Scientist: The target is the head decoration protein from Hyphomicrobiales, possibly just one domain of it: MTTQTMGARDEEFILAELDGALSRSNATLKLGENLAAGTVLEDDGAGKLIACSGDLNTAGDELVTPVAGILCRTTDATDADTDVAILDATSAVKDDLVVYPTESTAGGEKVAVVASLLALGIKVR

The starting binder is a nanobody, numbered sequentially: QVQLQESGGGLVQAGGSLRLSCAASGSISDNGYTTWYRQAPGKQREWVATMFSNDYKLYASSVEGRFTLSRDNAKNTVYLQMNSLKPEDTAVYYCNLKQGLGDYWGQGTQVTVSS

In silico complex, binder last:
């Protein structure tokens, strides 16, 4: 059911991608996650995806866990592991429609996320 | 194989301006990004601003509107124009270049803003 909020729609954050869904992969959103389209995701260490924590290494300049991709569609996995499509290869996305982790006082989490996305071939505009 | 040289630091009164330079030499690629960090005595190093190779720029909220990134590709140099300086901006400023697996740091330049 769509809320009355006029937020981003599924896949609206995507500006460009390769034909034939070549920029996408299937993945599992972990039980307990309830996430909007455009949420940046990381692997939980066991092959399931969760919202990117934004946690930085001790030096404060790289993600502890690299980005796995961006959630294509709003998905509620509250009650079960749920199959999802993620954007994880050559593409471009709208910065203001991507959902980033919360910044710390020291900052740098968004930079590390954008750099991790670029390493996948995902350009932020 | 990449060397970074910061310059442009110094002593300036509050409200003043400085321009920092991060000049890179060696094997420079076109897919890297340059970040300015700063660290005041007794504080955690904090992110200031980042410029990606496609000119996408990000600024910490504490400096947005006052600091501006630019670059001169012929000189492999990224600039940080710092305007409306405050005593809270006093720190050693470091530039960092990441490209591929390479992670390069300069030695830092002191910025001191007196009231």
């Amino acid at each position: 059911m769509t809320t009355q909020t006029m937020g981003a729609r599924d896949e609206e954050f995507i500006l460009a991608e390769l034909d034939g869904a070549l920029s996408r992969s299937n993945a599992t959103l972990k039980l307990g996650e309830n996430l909007a389209a455009g949420t940046v995701l990381e692997d939980d260490g066991a092959g399931k995806l969760i919202a990117c924590s934004g946690d930085l290494n001790t030096a404060g300049d790289e993600l502890v866990t690299p980005v796995a991709g961006i959630l294509c569609r709003t998905t509620d996995a509250t009650d079960a592991d749920t199959d999802v499509a993620i954007l994880d290869a050559t593409s471009a996305v709208k910065d203001d429609l991507v959902v980033y982790p919360t910044e710390s006082t020291a900052g740098g989490e968004k930079v590390a996320v954008v750099a991790s996305l670029l390493a996948l071939g995902i350009k932020v505009r | 194989q990449v060397q970074l040289q910061e310059s442009g630091g110094g002593l300036v009164q509050a409200g003043g301006s400085l321009r920092l330079s991060c000049a890179a030499s060696g094997s420079i690629s076109d897919n890297g990004y340059t970040t300015w960090y700063r660290q005041a005595p007794g504080k955690q190093r904090e992110w200031v601003a980042t410029m990606f190779s496609n000119d996408y720029k990000l600024y910490a909220s504490s400096v947005e509107g006052r600091f501006t990134l630019s670059r001169d590709n012929a000189k492999n140099t990224v600039y940080l124009q710092m305007n409306s300086l405050k005593p809270e901006d006093t720190a050693v400023y470091y530039c960092n270049l990441k490209q591929g697996l390479g992670d390069y740091w300069g030695q830092g330049t002191q910025v001191t803003v007196s009231s």

Colleague: All structures and binding effects here come from computation, not measurement.

Scientist: Is lysine in place of the binder's Thr50, with asparagine in place of Lys98, an upgrade?

Colleague: No, a large predicted downgrade, with no reliable pose. In the starting design, Thr50 in CDR2 rests against the target's Val111, and Lys98 in CDR3 forms salt bridges with its Asp61 and Glu62. Putting a charge beside valine and removing one beside acids could both hurt.

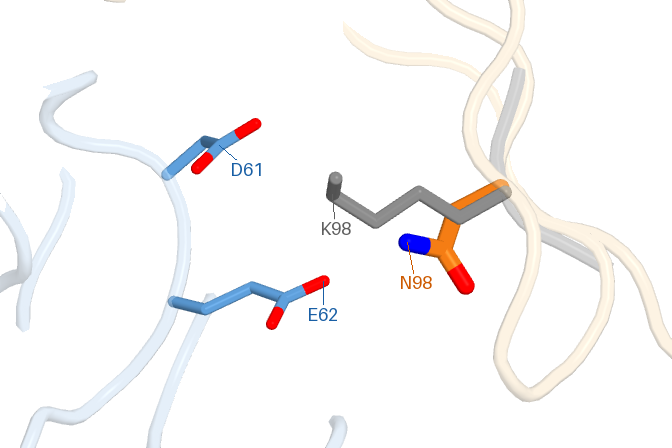
Asparagine replacing Lys98, overlaid on the earlier pose near Asp61 and Glu62, with the old side chain gray, the new orange and target residues blue. Here and below, any dashes link polar atoms that lie close in one sampled model; only those that persist from model to model count as bonds in the text.

Scientist: Could arginine in place of Tyr56, with isoleucine in place of Leu58, cost the binder some grip?

Colleague: Yes, the predicted grip loosens sharply, and placement becomes uncertain. In CDR2, Tyr56 hydrogen-bonds to the target's Asp95 and lies against Val114 and Val124, while Leu58 touches the target's Lys110 and Val111. The new shapes may fit these surfaces poorly.

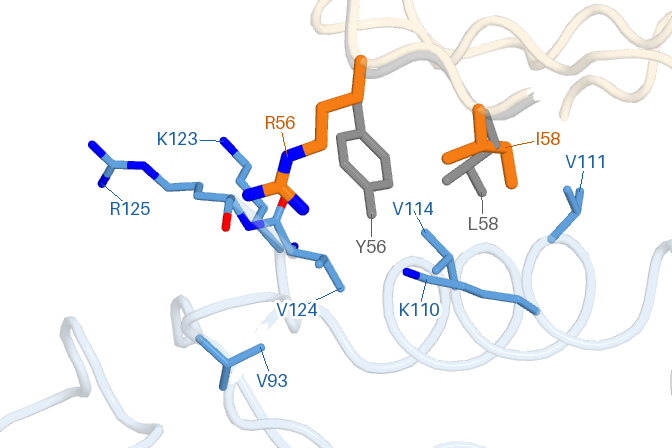
Arg56 and Ile58 overlaid on the earlier pose, near the target's Lys110, Val114 and Val124.

Scientist: Briefly: phenylalanine in place of Tyr56, alanine in place of Leu58, and binding?

Colleague: Severely impaired in the prediction, with no dependable pose. Phenylalanine lacks the hydroxyl that can bond to the target's Asp95, and alanine offers its Val111 little surface. Either loss could be responsible.

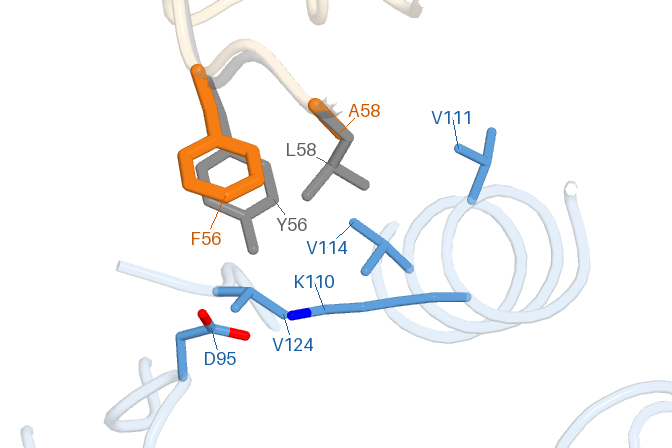
Phe56 and Ala58 overlaid on the earlier pose, near the target's Asp95, Lys110 and Val111.

Scientist: How would you classify the mutant with aspartate in place of Ser53 and glutamate in place of Asn54?

Colleague: Affinity-enhancing, as modelled, so it becomes the working design. In CDR2, Ser53 has no lasting contact and Asn54 only grazes the target's Val124. Asp53 now forms a salt bridge with the target's Arg125, while Glu54 finds no partner. The bridge plausibly helps, though the substitutions come together.

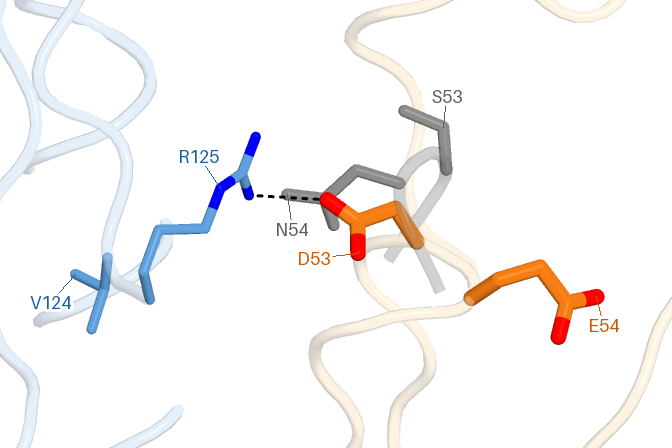
Asp53 and Glu54 replacing serine and asparagine, near the target's Val124 and Arg125.

Scientist: Is phenylalanine in place of Tyr33, with tyrosine in place of Phe52, likely to make the binder stickier?

Colleague: No, likely far less sticky, with no convincing pose. Tyr33 in CDR1 sits on the target's Ala115, and Phe52 in CDR2 covers its helical Val111, Val114 and Ala115. That nonpolar patch may resist an added hydroxyl, or Tyr33 may need its own.

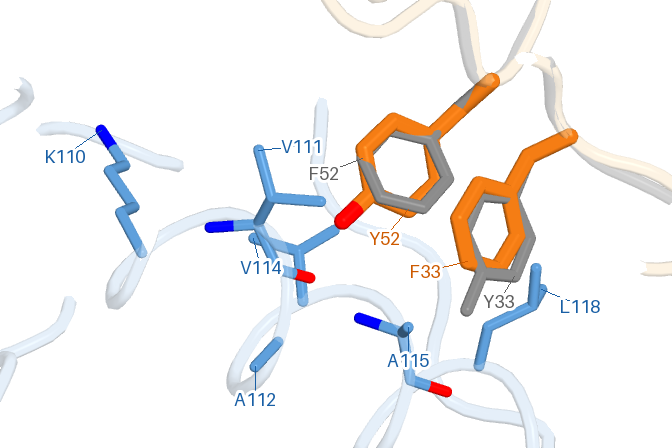
Phe33 and Tyr52 overlaid on the earlier pose, near the target's Val111, Val114 and Ala115.

Scientist: A basic question: what does tryptophan in place of Glu54 do to affinity?

Colleague: It raises predicted affinity, and this becomes the working design. Where glutamate has no steady partner, tryptophan lies against the target's Leu118 and Lys123 and hydrogen-bonds to the backbone of Val124. The binder's Phe52 trades Val111 for Leu118, and Asp53 loses its bridge to Arg125. The large ring's contacts apparently outweigh those losses.

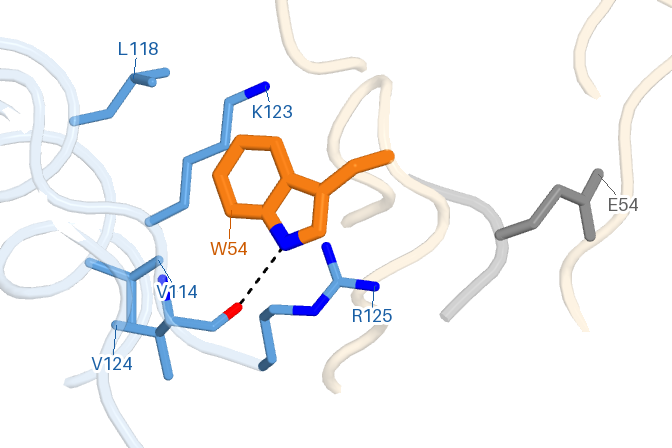
Trp54 replacing glutamate near the target's Leu118, Lys123 and Val124, with the old binder overlaid on the new pose.

Scientist: Is phenylalanine in place of Tyr33, with alanine in place of Lys98, an upgrade?

Colleague: No, a steep computed downgrade, without a trustworthy pose. Alanine cannot replace lysine's bridges to the target's Asp61 and Glu62. That seems a likely cost, but Tyr33, beside the target's Ala115, also loses its hydroxyl.

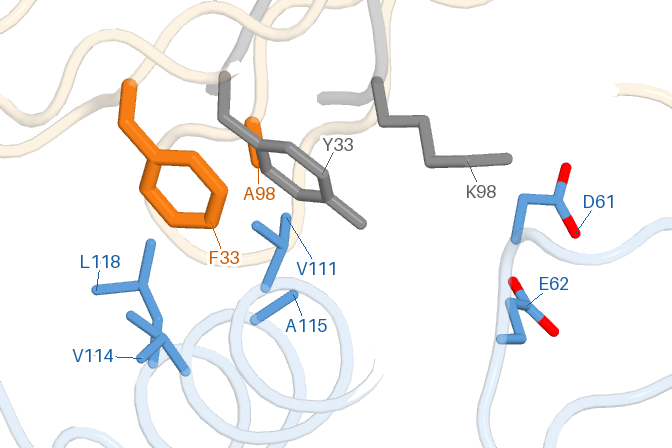
Phe33 and Ala98 with the target's Ala115, Asp61 and Glu62.

Scientist: Could asparagine in place of Tyr56 weaken the grip?

Colleague: Yes, the modelled grip loosens greatly. Asparagine hydrogen-bonds to the backbone of the target's Val124, but gives up the Asp95 bond and the ring's packing. The binder's Lys98 also loses its bridge to Glu62. This site seems to need reach and bulk as well as polarity.

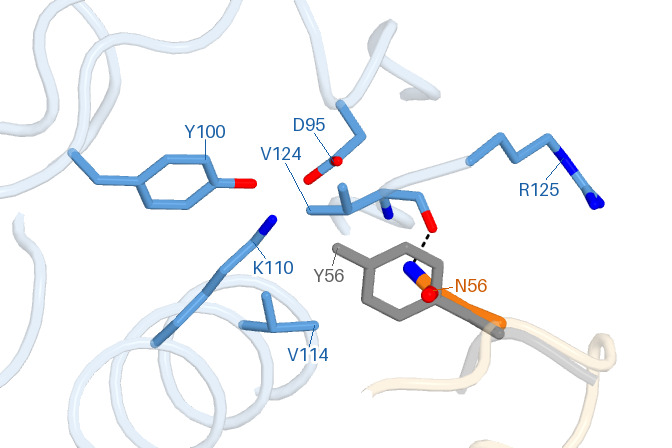
Asn56 replacing tyrosine, near the target's Asp95, Val114 and Val124.

Scientist: Briefly: alanine in place of Phe52, and binding?

Colleague: Predicted binding is greatly impaired. Phenylalanine covers the target's Val114, Ala115 and Leu118, whereas alanine keeps no stable contact. The binder's Tyr33 picks up Val114 and Leu118, but Asn31 leaves Leu118 and Lys98 leaves Asp61. The ring probably anchors the surrounding interface.

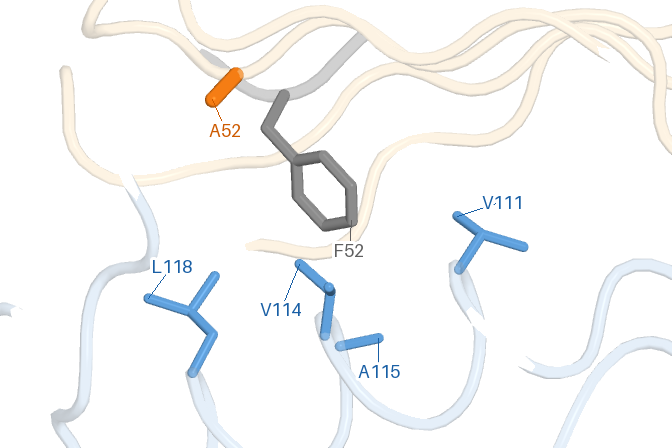
Ala52 replacing phenylalanine, near the target's Val114, Ala115 and Leu118.

Scientist: Classify the mutant with glutamine in place of Thr50 and glutamate in place of Tyr59.

Colleague: Strongly affinity-reducing by prediction, with no settled pose. Glutamine may be too long for threonine's spot against the target's Val111. Tyr59 in CDR2 only brushes the target's Thr105, so contacts say little about its share.

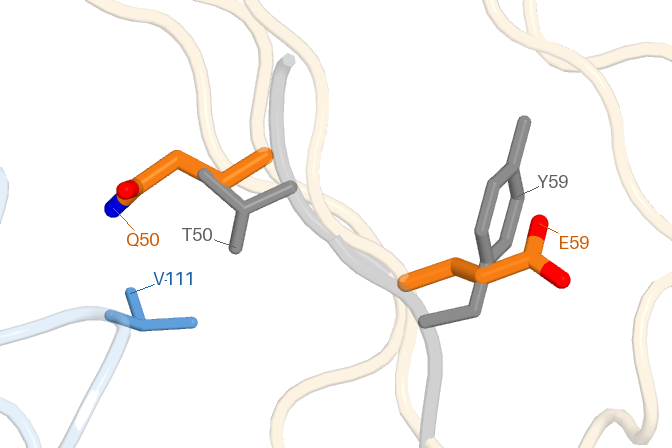
The Gln50 and Glu59 mutant, with the target's Val111.

Scientist: Is glutamine in place of Trp54, with lysine in place of Tyr56, likely to be stickier?

Colleague: No, likely less sticky. Lys56 forms a salt bridge with the target's Asp95 and still touches Val124, but Gln54 keeps none of tryptophan's contacts. The binder's Asn31 and Phe52 also leave Leu118, with Phe52 regaining Val111. The bridge seems a poor trade for the aromatic packing.

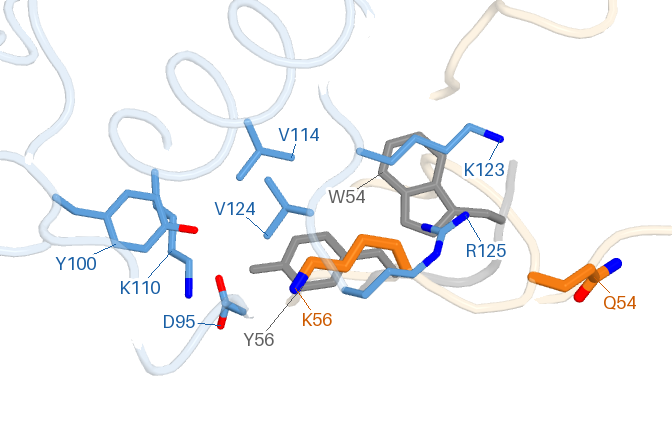
Gln54 and Lys56 near the target's Asp95, Lys123 and Val124.

Scientist: What does isoleucine in place of Thr34, with aspartate in place of Leu58, do to affinity?

Colleague: It raises computed affinity, giving a new working design. Asp58 turns leucine's packing against the target's Lys110 into a salt bridge and still touches Val111. In the binder's framework, Tyr37 gains contact with Asp61, and Gln44 and Glu46 with Ala106. Charge pairing is a plausible cause. Position 34 in CDR1 has no steady target contact either way, but could act indirectly.

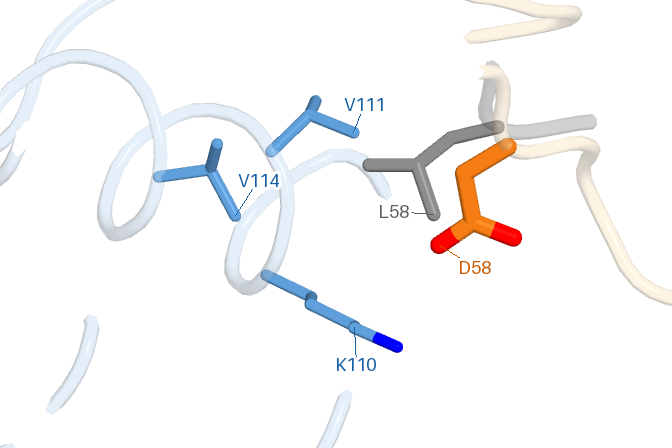
Asp58 replacing leucine, near the target's Lys110 and Val111.

Scientist: Is tyrosine in place of Trp54 an upgrade?

Colleague: No, a major predicted downgrade. Tyrosine retains no steady hold on the target's Leu118, Lys123 or Val124, and the binder's Gln44, Glu46 and Trp47 lose their contacts with Ala106. Aromaticity alone seems insufficient, so tryptophan's shape and ring NH may both matter.

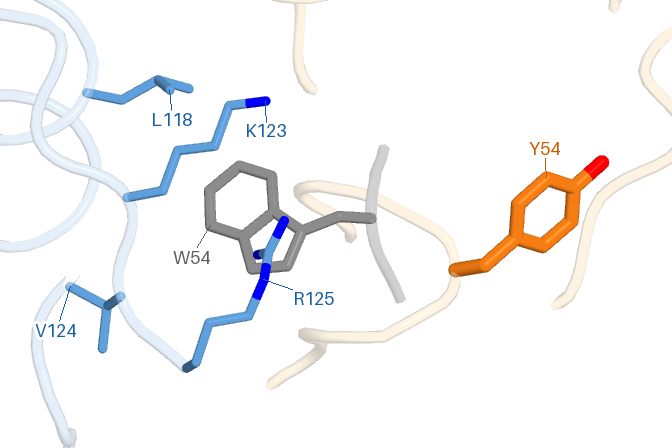
Tyr54 replacing tryptophan, near the target's Leu118, Lys123 and Val124.

Scientist: Could tyrosine in place of Thr50, with tryptophan in place of Phe52, cost some grip?

Colleague: Yes, the expected grip loosens drastically, and no clear pose emerges. Both original residues already lie against the target's helix, between Val111 and Leu118, so enlarging them together may overcrowd it.

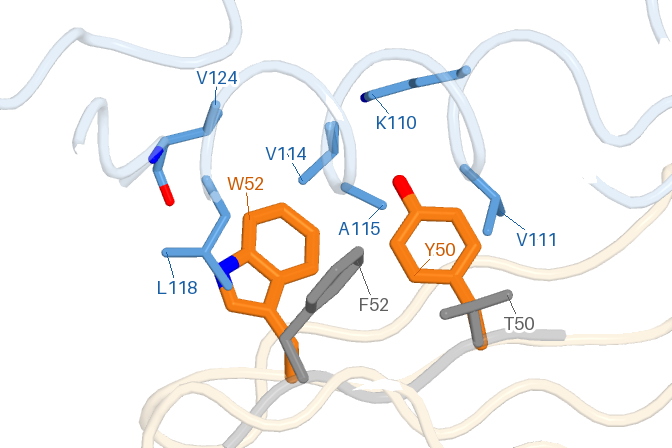
Tyr50 and Trp52 near the target's Val111, Val114, Ala115 and Leu118.

Scientist: Briefly: aspartate in place of Trp54, leucine in place of Asp58, and binding?

Colleague: Impaired, as modelled. Asp54 only skims the target's Lys123, Val124 and Arg125, losing tryptophan's packing and backbone bond. Leu58 touches the target's Lys110 and Val111 but cannot form a salt bridge. Both changes may contribute.

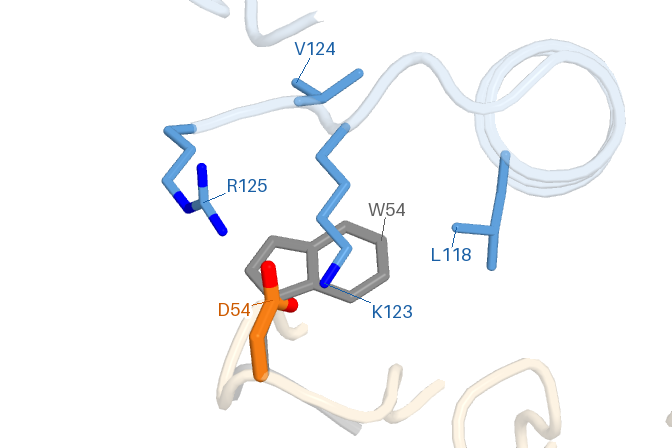
Asp54 replacing tryptophan, near the target's Lys123, Val124 and Arg125.

Scientist: How would you classify arginine in place of Asp103?

Colleague: Strongly affinity-reducing in the prediction. Asp103 in CDR3 sits near the target's like-charged Asp61 and Glu62. Arginine does form a salt bridge with Glu62, but the binder's Lys98 loses its own. The two positive side chains may compete, though that swap hardly explains so large a drop.

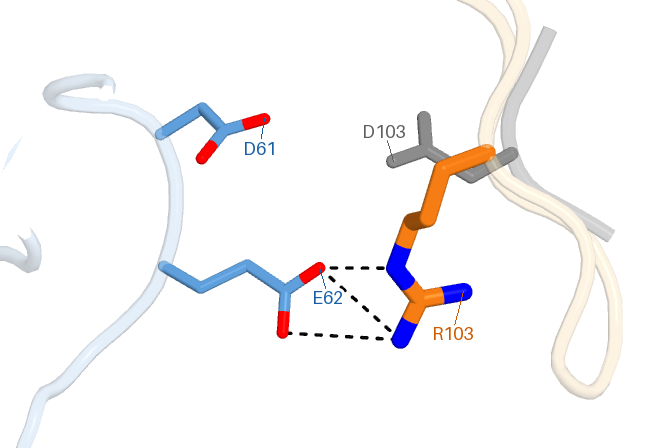
Arg103 replacing aspartate, near the target's Asp61 and Glu62.

Scientist: Is lysine in place of Tyr56, with asparagine in place of Asp103, likely to be stickier?

Colleague: No, likely less sticky. Asn103 exchanges repulsion for hydrogen bonds with the target's Asp61 and Glu62. Lys56 bridges to Asp95, but loses tyrosine's packing and approaches the target's positive Lys110. The binder's Tyr33 and Phe52 shift off Ala115, and Phe52 off Leu118. Losing tyrosine may be the cost, so asparagine's own effect remains unknown.

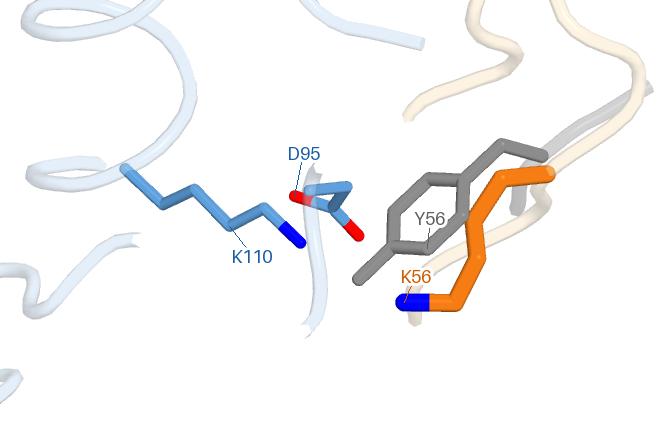
Lys56 replacing tyrosine near the target's Asp95 and Lys110, with the old binder overlaid on the new pose.

Scientist: Which design comes out best overall?

Colleague: The one carrying Ile34, Asp53, Trp54 and Asp58. It is predicted to bind far better than the start, with a confidently modelled interface: QVQLQESGGGLVQAGGSLRLSCAASGSISDNGYITWYRQAPGKQREWVATMFDWDYKDYASSVEGRFTLSRDNAKNTVYLQMNSLKPEDTAVYYCNLKQGLGDYWGQGTQVTVSS

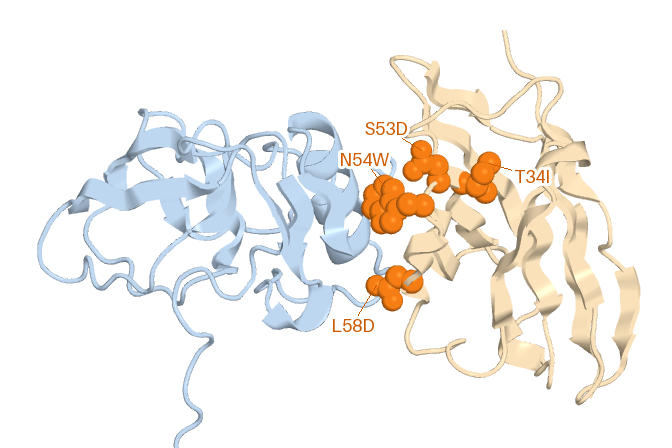
The final complex, with the target pale blue, the binder pale orange and side chains that differ from the start as orange spheres.

Scientist: So what does this target want from a binder?

Colleague: The predictions favor well-fitted aromatic side chains in CDR2. Phe52 covers the target's Val114, Ala115 and Leu118, Trp54 spans Leu118 and the strand at Lys123 and Val124, and Tyr56 combines packing with a hydrogen bond to Asp95. Around them, the favored design pairs opposite charges: Asp58 with the target's Lys110, and Lys98 with its Asp61 and Glu62.

Small Thr50 and aromatic Tyr33 look worth keeping, although they, like positions 58 and 98, change only in paired substitutions. The binder's Arg45 and Trp47 bond to the target's loop backbone but are never varied.

The predictions argue against shrinking the rings at 52, 54 or 56, adding bulk at 50, or placing arginine at 103. A new salt bridge is not favored when it comes at the expense of aromatic packing or an existing charge pair.